The target is a rubrerythrin diiron-binding domain-containing protein from a Deltaproteobacteria bacterium.

Target sequence: MKVGQAIEAAIGYETRVRDLYLEASRKATDDTGRRVLELLAEEEQGHLDFLEDLRKRWTDSAPPEQGVLPPAPKSHLPSAERVRKSVERLKELEVGKPAAERRGEIEILKRVLQAELETSSFYKKTVEQLDEDGRRLFEPFIDIEDGHVAIVQAQLDSLTGLGYWFDVQEFDLEAG

Starting nanobody, numbered sequentially along the chain: EVQLVESGGGLVQAGGSLRLSCVASGITYFLVIMAWYRQPPGNERDWVATIKVFSTEYADSVKGRFTVSRDNAKNTLYLQMNSLEPEDTATYYCWDFMKDIWGQGTLVTVSS

Here is the predicted structure of the unmutated complex.
Amino acid sequence: MKVGQAIEAAIGYETRVRDLYLEASRKATDDTGRRVLELLAEEEQGHLDFLEDLRKRWTDSAPPEQGVLPPAPKSHLPSAERVRKSVERLKELEVGKPAAERRGEIEILKRVLQAELETSSFYKKTVEQLDEDGRRLFEPFIDIEDGHVAIVQAQLDSLTGLGYWFDVQEFDLEAG
Amino acid sequence: EVQLVESGGGLVQAGGSLRLSCVASGITYFLVIMAWYRQPPGNERDWVATIKVFSTEYADSVKGRFTVSRDNAKNTLYLQMNSLEPEDTATYYCWDFMKDIWGQGTLVTVSS
Repeated sequence: MKVGQAIEAAIGYETRVRDLYLEASRKATDDTGRRVLELLAEEEQGHLDFLEDLRKRWTDSAPPEQGVLPPAPKSHLPSAERVRKSVERLKELEVGKPAAERRGEIEILKRVLQAELETSSFYKKTVEQLDEDGRRLFEPFIDIEDGHVAIVQAQLDSLTGLGYWFDVQEFDLEAG
Repeated sequence: EVQLVESGGGLVQAGGSLRLSCVASGITYFLVIMAWYRQPPGNERDWVATIKVFSTEYADSVKGRFTVSRDNAKNTLYLQMNSLEPEDTATYYCWDFMKDIWGQGTLVTVSS
């Protein structure tokens, strides 16, 4: 796989996931859950901005020097490990079960989760296939996408009565 | 189209072990959120275990004896059942939460 091909594919995956997050946010009936989905969509747009800028700069026959490339995206959302630990601490809290009318929200979140897992798998395979310079471009996405997967799983748990919607601000505890 | 096919059921003596398999056919990216249920003879389906992206959960009656796992390279969900009891006798079904589909079931009979 060439880096230019990987950039094009990544744009496709990130576009699909961003669009699904936007659709999910419009269907969300809980304000906290809607805001989380909006933040996820904003992060995917940031990924797209980076990838589109990279596409303009990258030529496989004459790739730009590393010092000229834009900085890798950073996530402002919690890591998969942080989400898992937060869910474990909250298992002892009783949460309400979702009403049957939340089926549309559940179905769109299932589509989001599937798309995020496909995106995560793409990045993991891509990093394995590229040389060192190419791997450095995509490796930062792996932990970010795992974090997104964990967040979407937690939102599905909340809607199916297995968890709760969590406020992203609860994950700023390390900043305090 | 995805279909789920359970296998590995059979007759086993109390205290024995059995491993059930559930193979997903068709195009499946990941087996993501999957569950095992069981239906004892003459009773309704009871939840047994669920596997999620980062966690597993078990019914109290099987906790410590059963282990759910998945192998996405083979599109297969597993249920390892140890220390089997006659009360574990049931038809076991796998369920794909993401696609809301069930397998046909595999019969497990635990004799005294």

None of these binders was made or tested, so every structure and binding effect is a prediction.

Q: What does Phe30Gly + Lys52Tyr do to the starting nanobody?

A: It is predicted to bind far worse, and the start remains the working design. Binder Phe30 originally rests against target Leu117 and Ser121, while binder Lys52 forms a salt bridge with target Asp157. The variant cannot be placed reliably, plausibly because it loses both a hydrophobic contact and a charge pair.

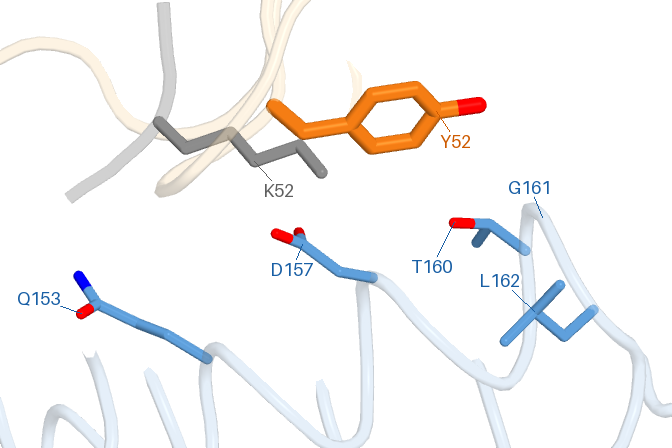
Lys52Tyr near target Gln153 and Asp157, with the old side chain gray, the new one orange and target residues blue. Here and below, any dashes link polar atoms that lie close in one sampled model; only those that persist from model to model count as bonds in the text.

Q: How does Tyr29His + Phe30Asn + Ser55Asn compare?

A: It ranks better and becomes the working design. In a shifted pose, the binder gains hydrogen bonds from His29 to target Gln114 and from Asn55 to target Gln153. Asn30 gives up the old ring's packing and only grazes Gln114. Glutamine amides readily donate and accept hydrogen bonds, so the new polar pairings may outweigh that loss.

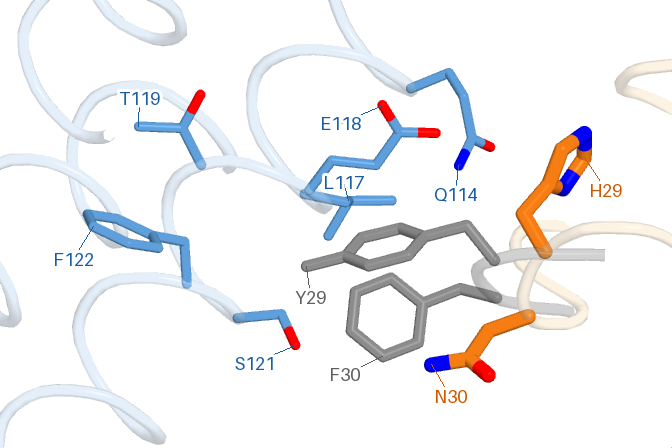
Tyr29His + Phe30Asn beside target Gln114, Leu117, Glu118 and Ser121.

Q: What follows from Val32His + Phe54Trp?

A: Computed binding goes down sharply. Like valine, His32 meets target Leu117, but it brings polar atoms to a nonpolar partner. Trp54 keeps target Ala150 while trading Ala80, Asp146 and Val149 for Arg84 and Gln153. Binder His29 also loses its hydrogen bond, suggesting that the larger side chains disturb the fit.

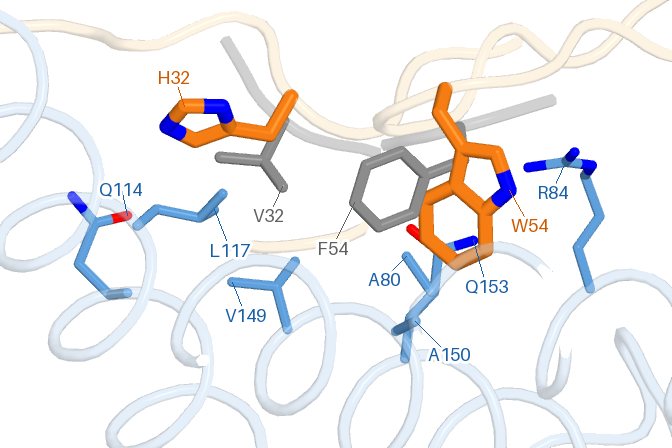
Val32His + Phe54Trp with target Arg84, Leu117, Ala150 and Gln153.

Q: What about the smaller side chains of Ile33Val + Phe54Gly?

A: This pair is expected to hurt greatly. Binder position 33 makes only light contact either way, but glycine removes the ring that lay against target Ala80, Asp146, Val149 and Ala150. The binder shifts and loses the hydrogen bonds from His29 and Asn55. Vacating that patch is a likely cause.

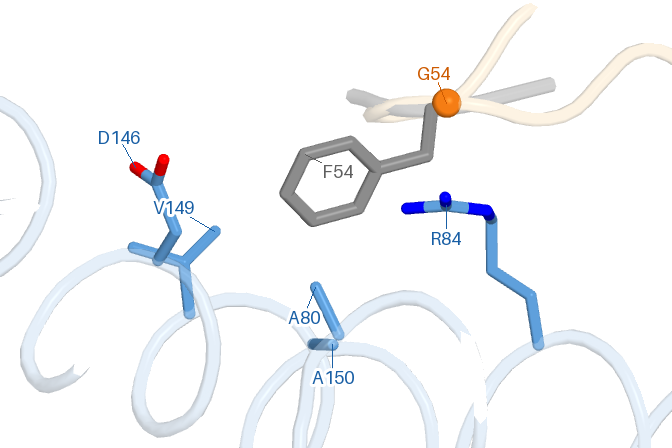
Phe54Gly beside target Ala80, Asp146, Val149 and Ala150.

Q: How does Val53Leu + Met98Asn fare?

A: It ranks far worse. In the working design, Val53 nestles against target Leu117, Val149 and Gln153, and Met98 lies along target Lys110 and Leu113. Leucine may crowd the first site and asparagine may be too short and polar for the second, but the variant has no dependable pose to confirm either idea.

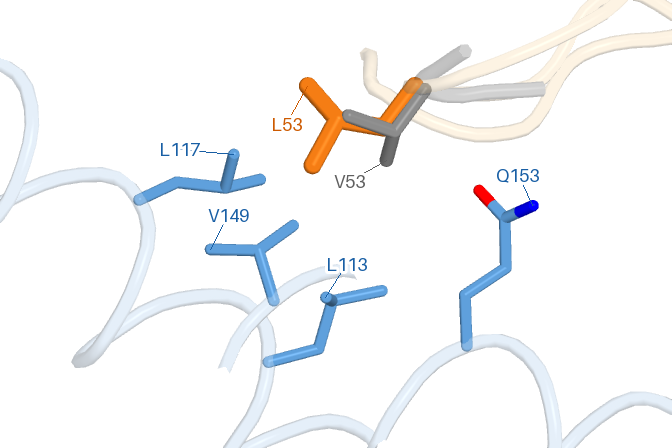
Val53Leu laid onto the earlier design's pose, near target Leu117, Val149 and Gln153.

Q: What is the effect of Thr50Met + Phe54Ile?

A: The pair is predicted to be advantageous, and both mutations are carried forward. Met50 reaches target Leu162, where threonine had no steady partner. Ile54 sits against target Arg84, Ala150 and Gln153, with a backbone hydrogen bond to the last. These gains seem to outweigh losing the binder's His29 hydrogen bond and some Val53 packing, though neither mutation can be credited alone.

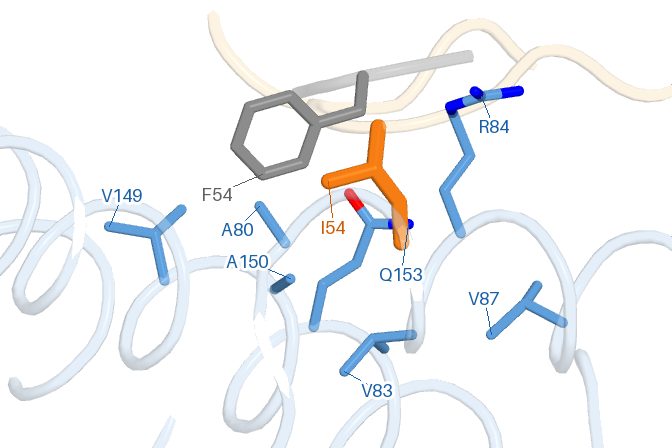
Phe54Ile among target Arg84, Ala150 and Gln153.

Q: Where does His29Leu + Ile54Phe rank?

A: Far worse than the working design. Leu29 loses histidine's contact with target Gln114. Phe54 returns to its earlier patch, and target Gln153 loses its hydrogen bonds with binder positions 54 and 55. Disengaging from these two glutamines may explain the drop.

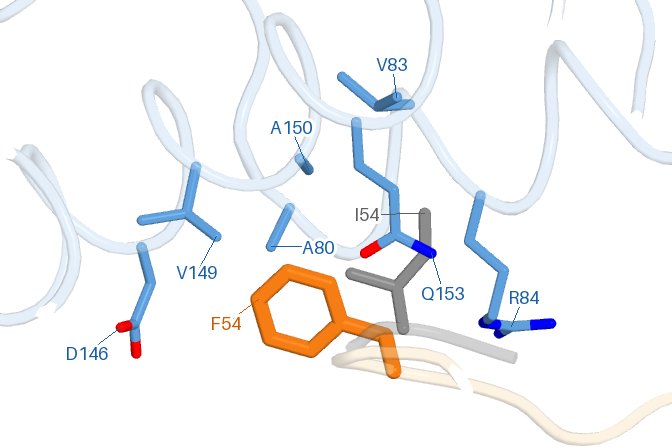
Ile54Phe with target Ala80, Arg84, Asp146 and Gln153.

Q: And if the pairing is Ile54Phe + Glu57Asp?

A: Computed binding goes down. Asp57 forms a salt bridge with target Lys91, but Phe54 again gives up isoleucine's contacts with target Arg84 and Gln153. The two variants together suggest that isoleucine suits this site better, although each carries a second mutation.

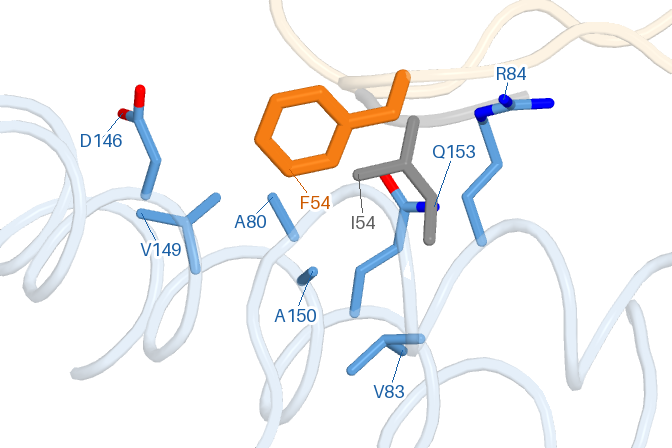
Ile54Phe near target Arg84, Val149, Ala150 and Gln153.

Q: What happens with Val32Arg + Ile54Asp?

A: The mutations are predicted to be very damaging, and no reliable pose emerges. Binder Val32 had touched target Leu117, and Ile54 had covered target Ala150 and its neighbours. Charged groups are costly to take out of water, which may make them unsuitable here even with target Arg84 nearby.

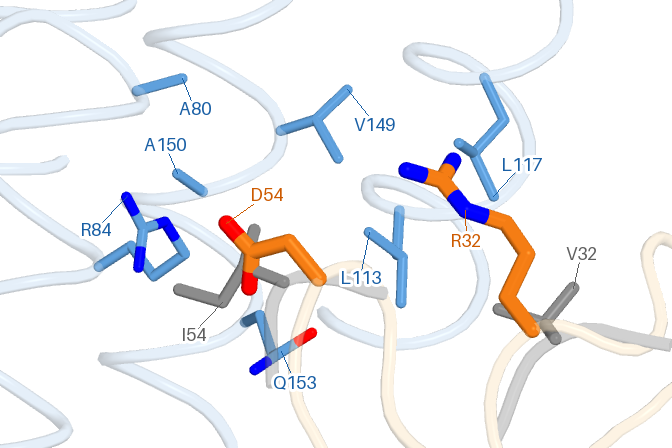
Val32Arg + Ile54Asp laid onto the earlier design's pose, with target Arg84, Leu117 and Ala150.

Q: How does His29Arg + Val32Tyr turn out?

A: It is predicted to bind much worse. Arg29 finds no steady partner in place of target Gln114, while Tyr32 still meets target Leu117. The lost contact or the ring's bulk may matter, but packing increases elsewhere, so the contacts do not fully explain the size of the drop.

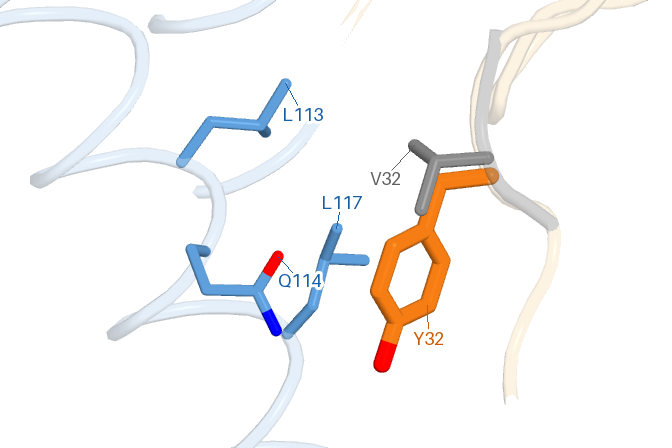
Val32Tyr beside target Leu113, Gln114 and Leu117.

Q: What does Glu57Val + Lys99Arg do?

A: It is expected to help, and both mutations join the working design. Neither new side chain touches the target steadily, and Glu57 had only brushed target Leu162. Elsewhere, binder His29 gains hydrogen bonds to target Gln114 and Glu118, and binder Val53 regains target Leu117. The benefit appears indirect, and the contacts do not show how it arises.

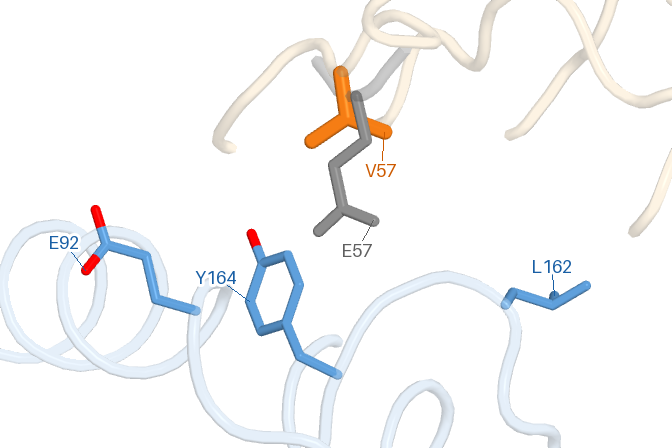
Glu57Val with target Glu92, Leu162 and Tyr164.

Q: What comes of Val53Ser + Phe97Val?

A: Computed binding goes down steeply, leaving no trustworthy pose. Binder Val53 had contacted target Leu117 and Val149, and the Phe97 ring had spanned target Lys110, Leu156, Thr160 and Leu162. Both replacements offer less nonpolar surface, probably thinning the packing in two places at once.

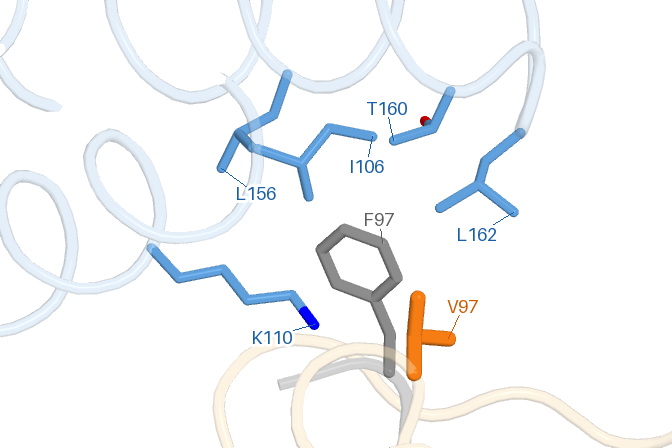
Phe97Val laid onto the earlier design's pose, near target Lys110, Leu156, Thr160 and Leu162.

Q: How does His29Tyr + Asn55Leu compare with the working design?

A: It ranks worse. Tyr29 still leans on target Gln114 but makes neither of histidine's hydrogen bonds. Leu55 exchanges the bond to target Gln153 for contact with target Val87, and binder Ile54 loses its backbone bond to Gln153. The added packing apparently does not repay the lost polar interactions.

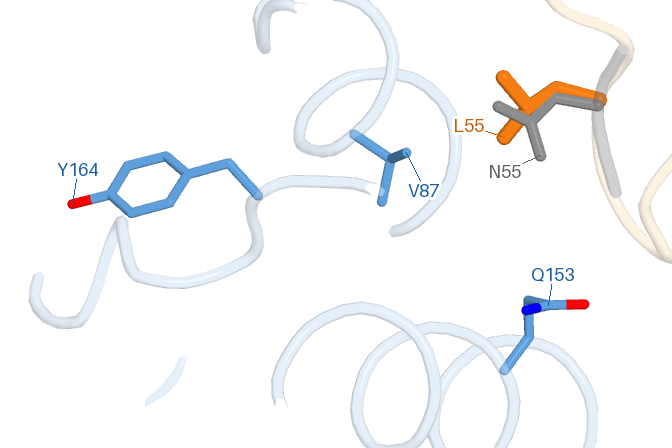
Asn55Leu near target Val87, Gln153 and Tyr164.

Q: What is predicted for His29Asp + Ile54Val?

A: The variant is predicted to bind worse. Asp29 only skims target Gln114, and its charge may be unwelcome near target Glu118. Val54 keeps target Ala150 and the backbone bond to Gln153 but lets go of Arg84. The pose shifts, and a new hydrogen bond from binder Lys52 to the backbone of target Leu162 seems insufficient to compensate.

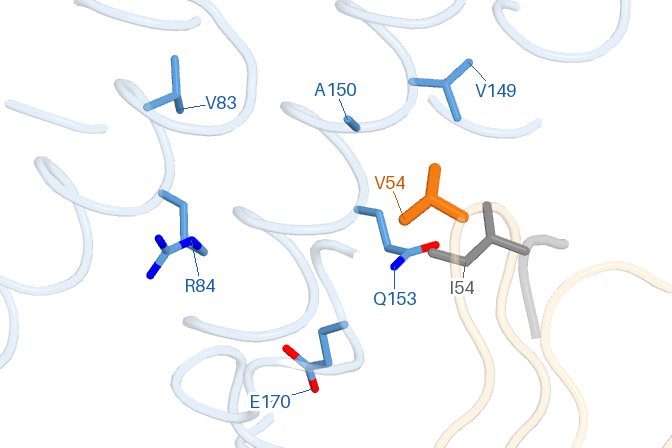
Ile54Val with target Arg84, Ala150 and Gln153.

Q: What about Ile54Val + Phe97Tyr?

A: Together they are expected to hurt a great deal. Val54 again loses target Arg84. Tyr97 retains target Lys110 and Thr160 but no longer contacts Leu156 or Leu162. Its hydroxyl may sit poorly beside those leucines, though the shorter side chain at binder position 54 could share the blame.

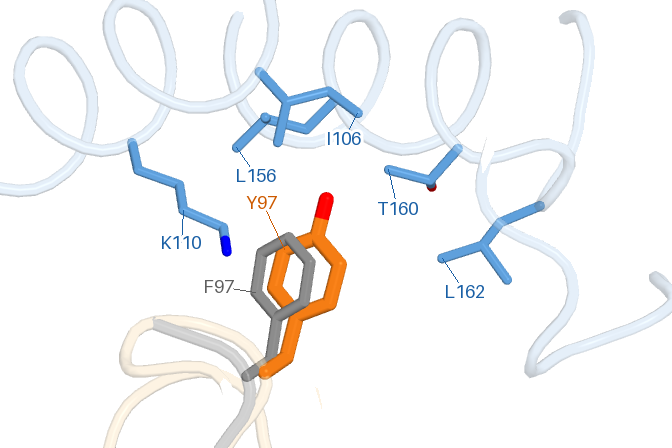
Phe97Tyr beside target Lys110, Leu156, Thr160 and Leu162.

Q: How does Ile33Leu + Phe97Tyr + Met98Ile fare?

A: It ranks far worse and cannot be positioned with confidence. In the working design, Ile33 and Met98 both touch target Leu113, while Phe97 and Met98 make backbone hydrogen bonds to target Lys110. These chemically modest mutations alter branching and add a hydroxyl, so exact shape may matter here.

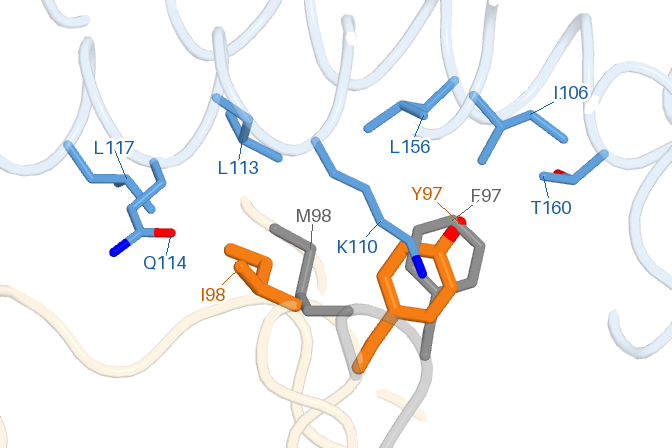
Phe97Tyr + Met98Ile with target Lys110, Leu113, Leu156 and Thr160.

The best design overall carries Tyr29His + Phe30Asn + Thr50Met + Phe54Ile + Ser55Asn + Glu57Val + Lys99Arg. It is predicted to bind far better than the start, with a confidently modelled interface.

Final sequence: EVQLVESGGGLVQAGGSLRLSCVASGITHNLVIMAWYRQPPGNERDWVAMIKVINTVYADSVKGRFTVSRDNAKNTLYLQMNSLEPEDTATYYCWDFMRDIWGQGTLVTVSS

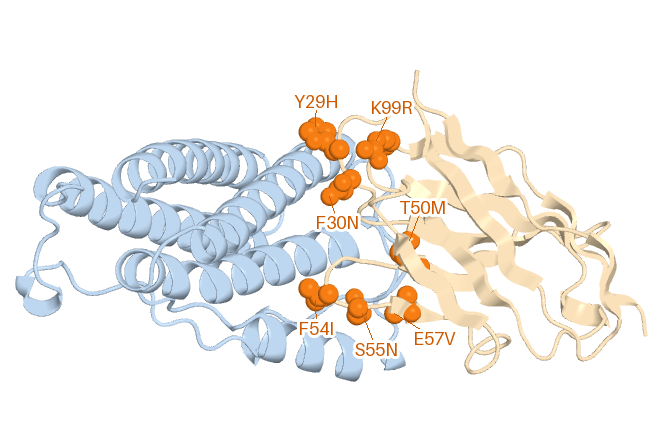
The final complex, with the target pale blue, the binder pale orange and side chains that differ from the start as orange spheres.

For this largely helical site, the predictions favor closely fitted hydrophobic side chains alongside polar partners for the target's glutamines. Since every variant combines mutations, the preferences at single positions are inferences.

The binder's favored nonpolar residues are compact Val32, Ile33 and Val53 across target Leu113, Leu117 and Val149, and Ile54 against target Arg84, Ala150 and Gln153. Flexible Met50 reaches target Leu162, as does binder Trp95. Aromatic Phe97 and unbranched Met98 cover target Lys110 and nearby leucines.

The favored polar residues are His29, hydrogen bonding to target Gln114 and Glu118, Asn55, hydrogen bonding to target Gln153, and positively charged Lys52, paired with target Asp157.

The predictions argue against bulk or charge at binder position 32, resizing the side chains at 53 and 54, shrinking or hydroxylating the ring at 97, shortening 98, and trading the hydrogen bonds at 29 and 55 for packing alone.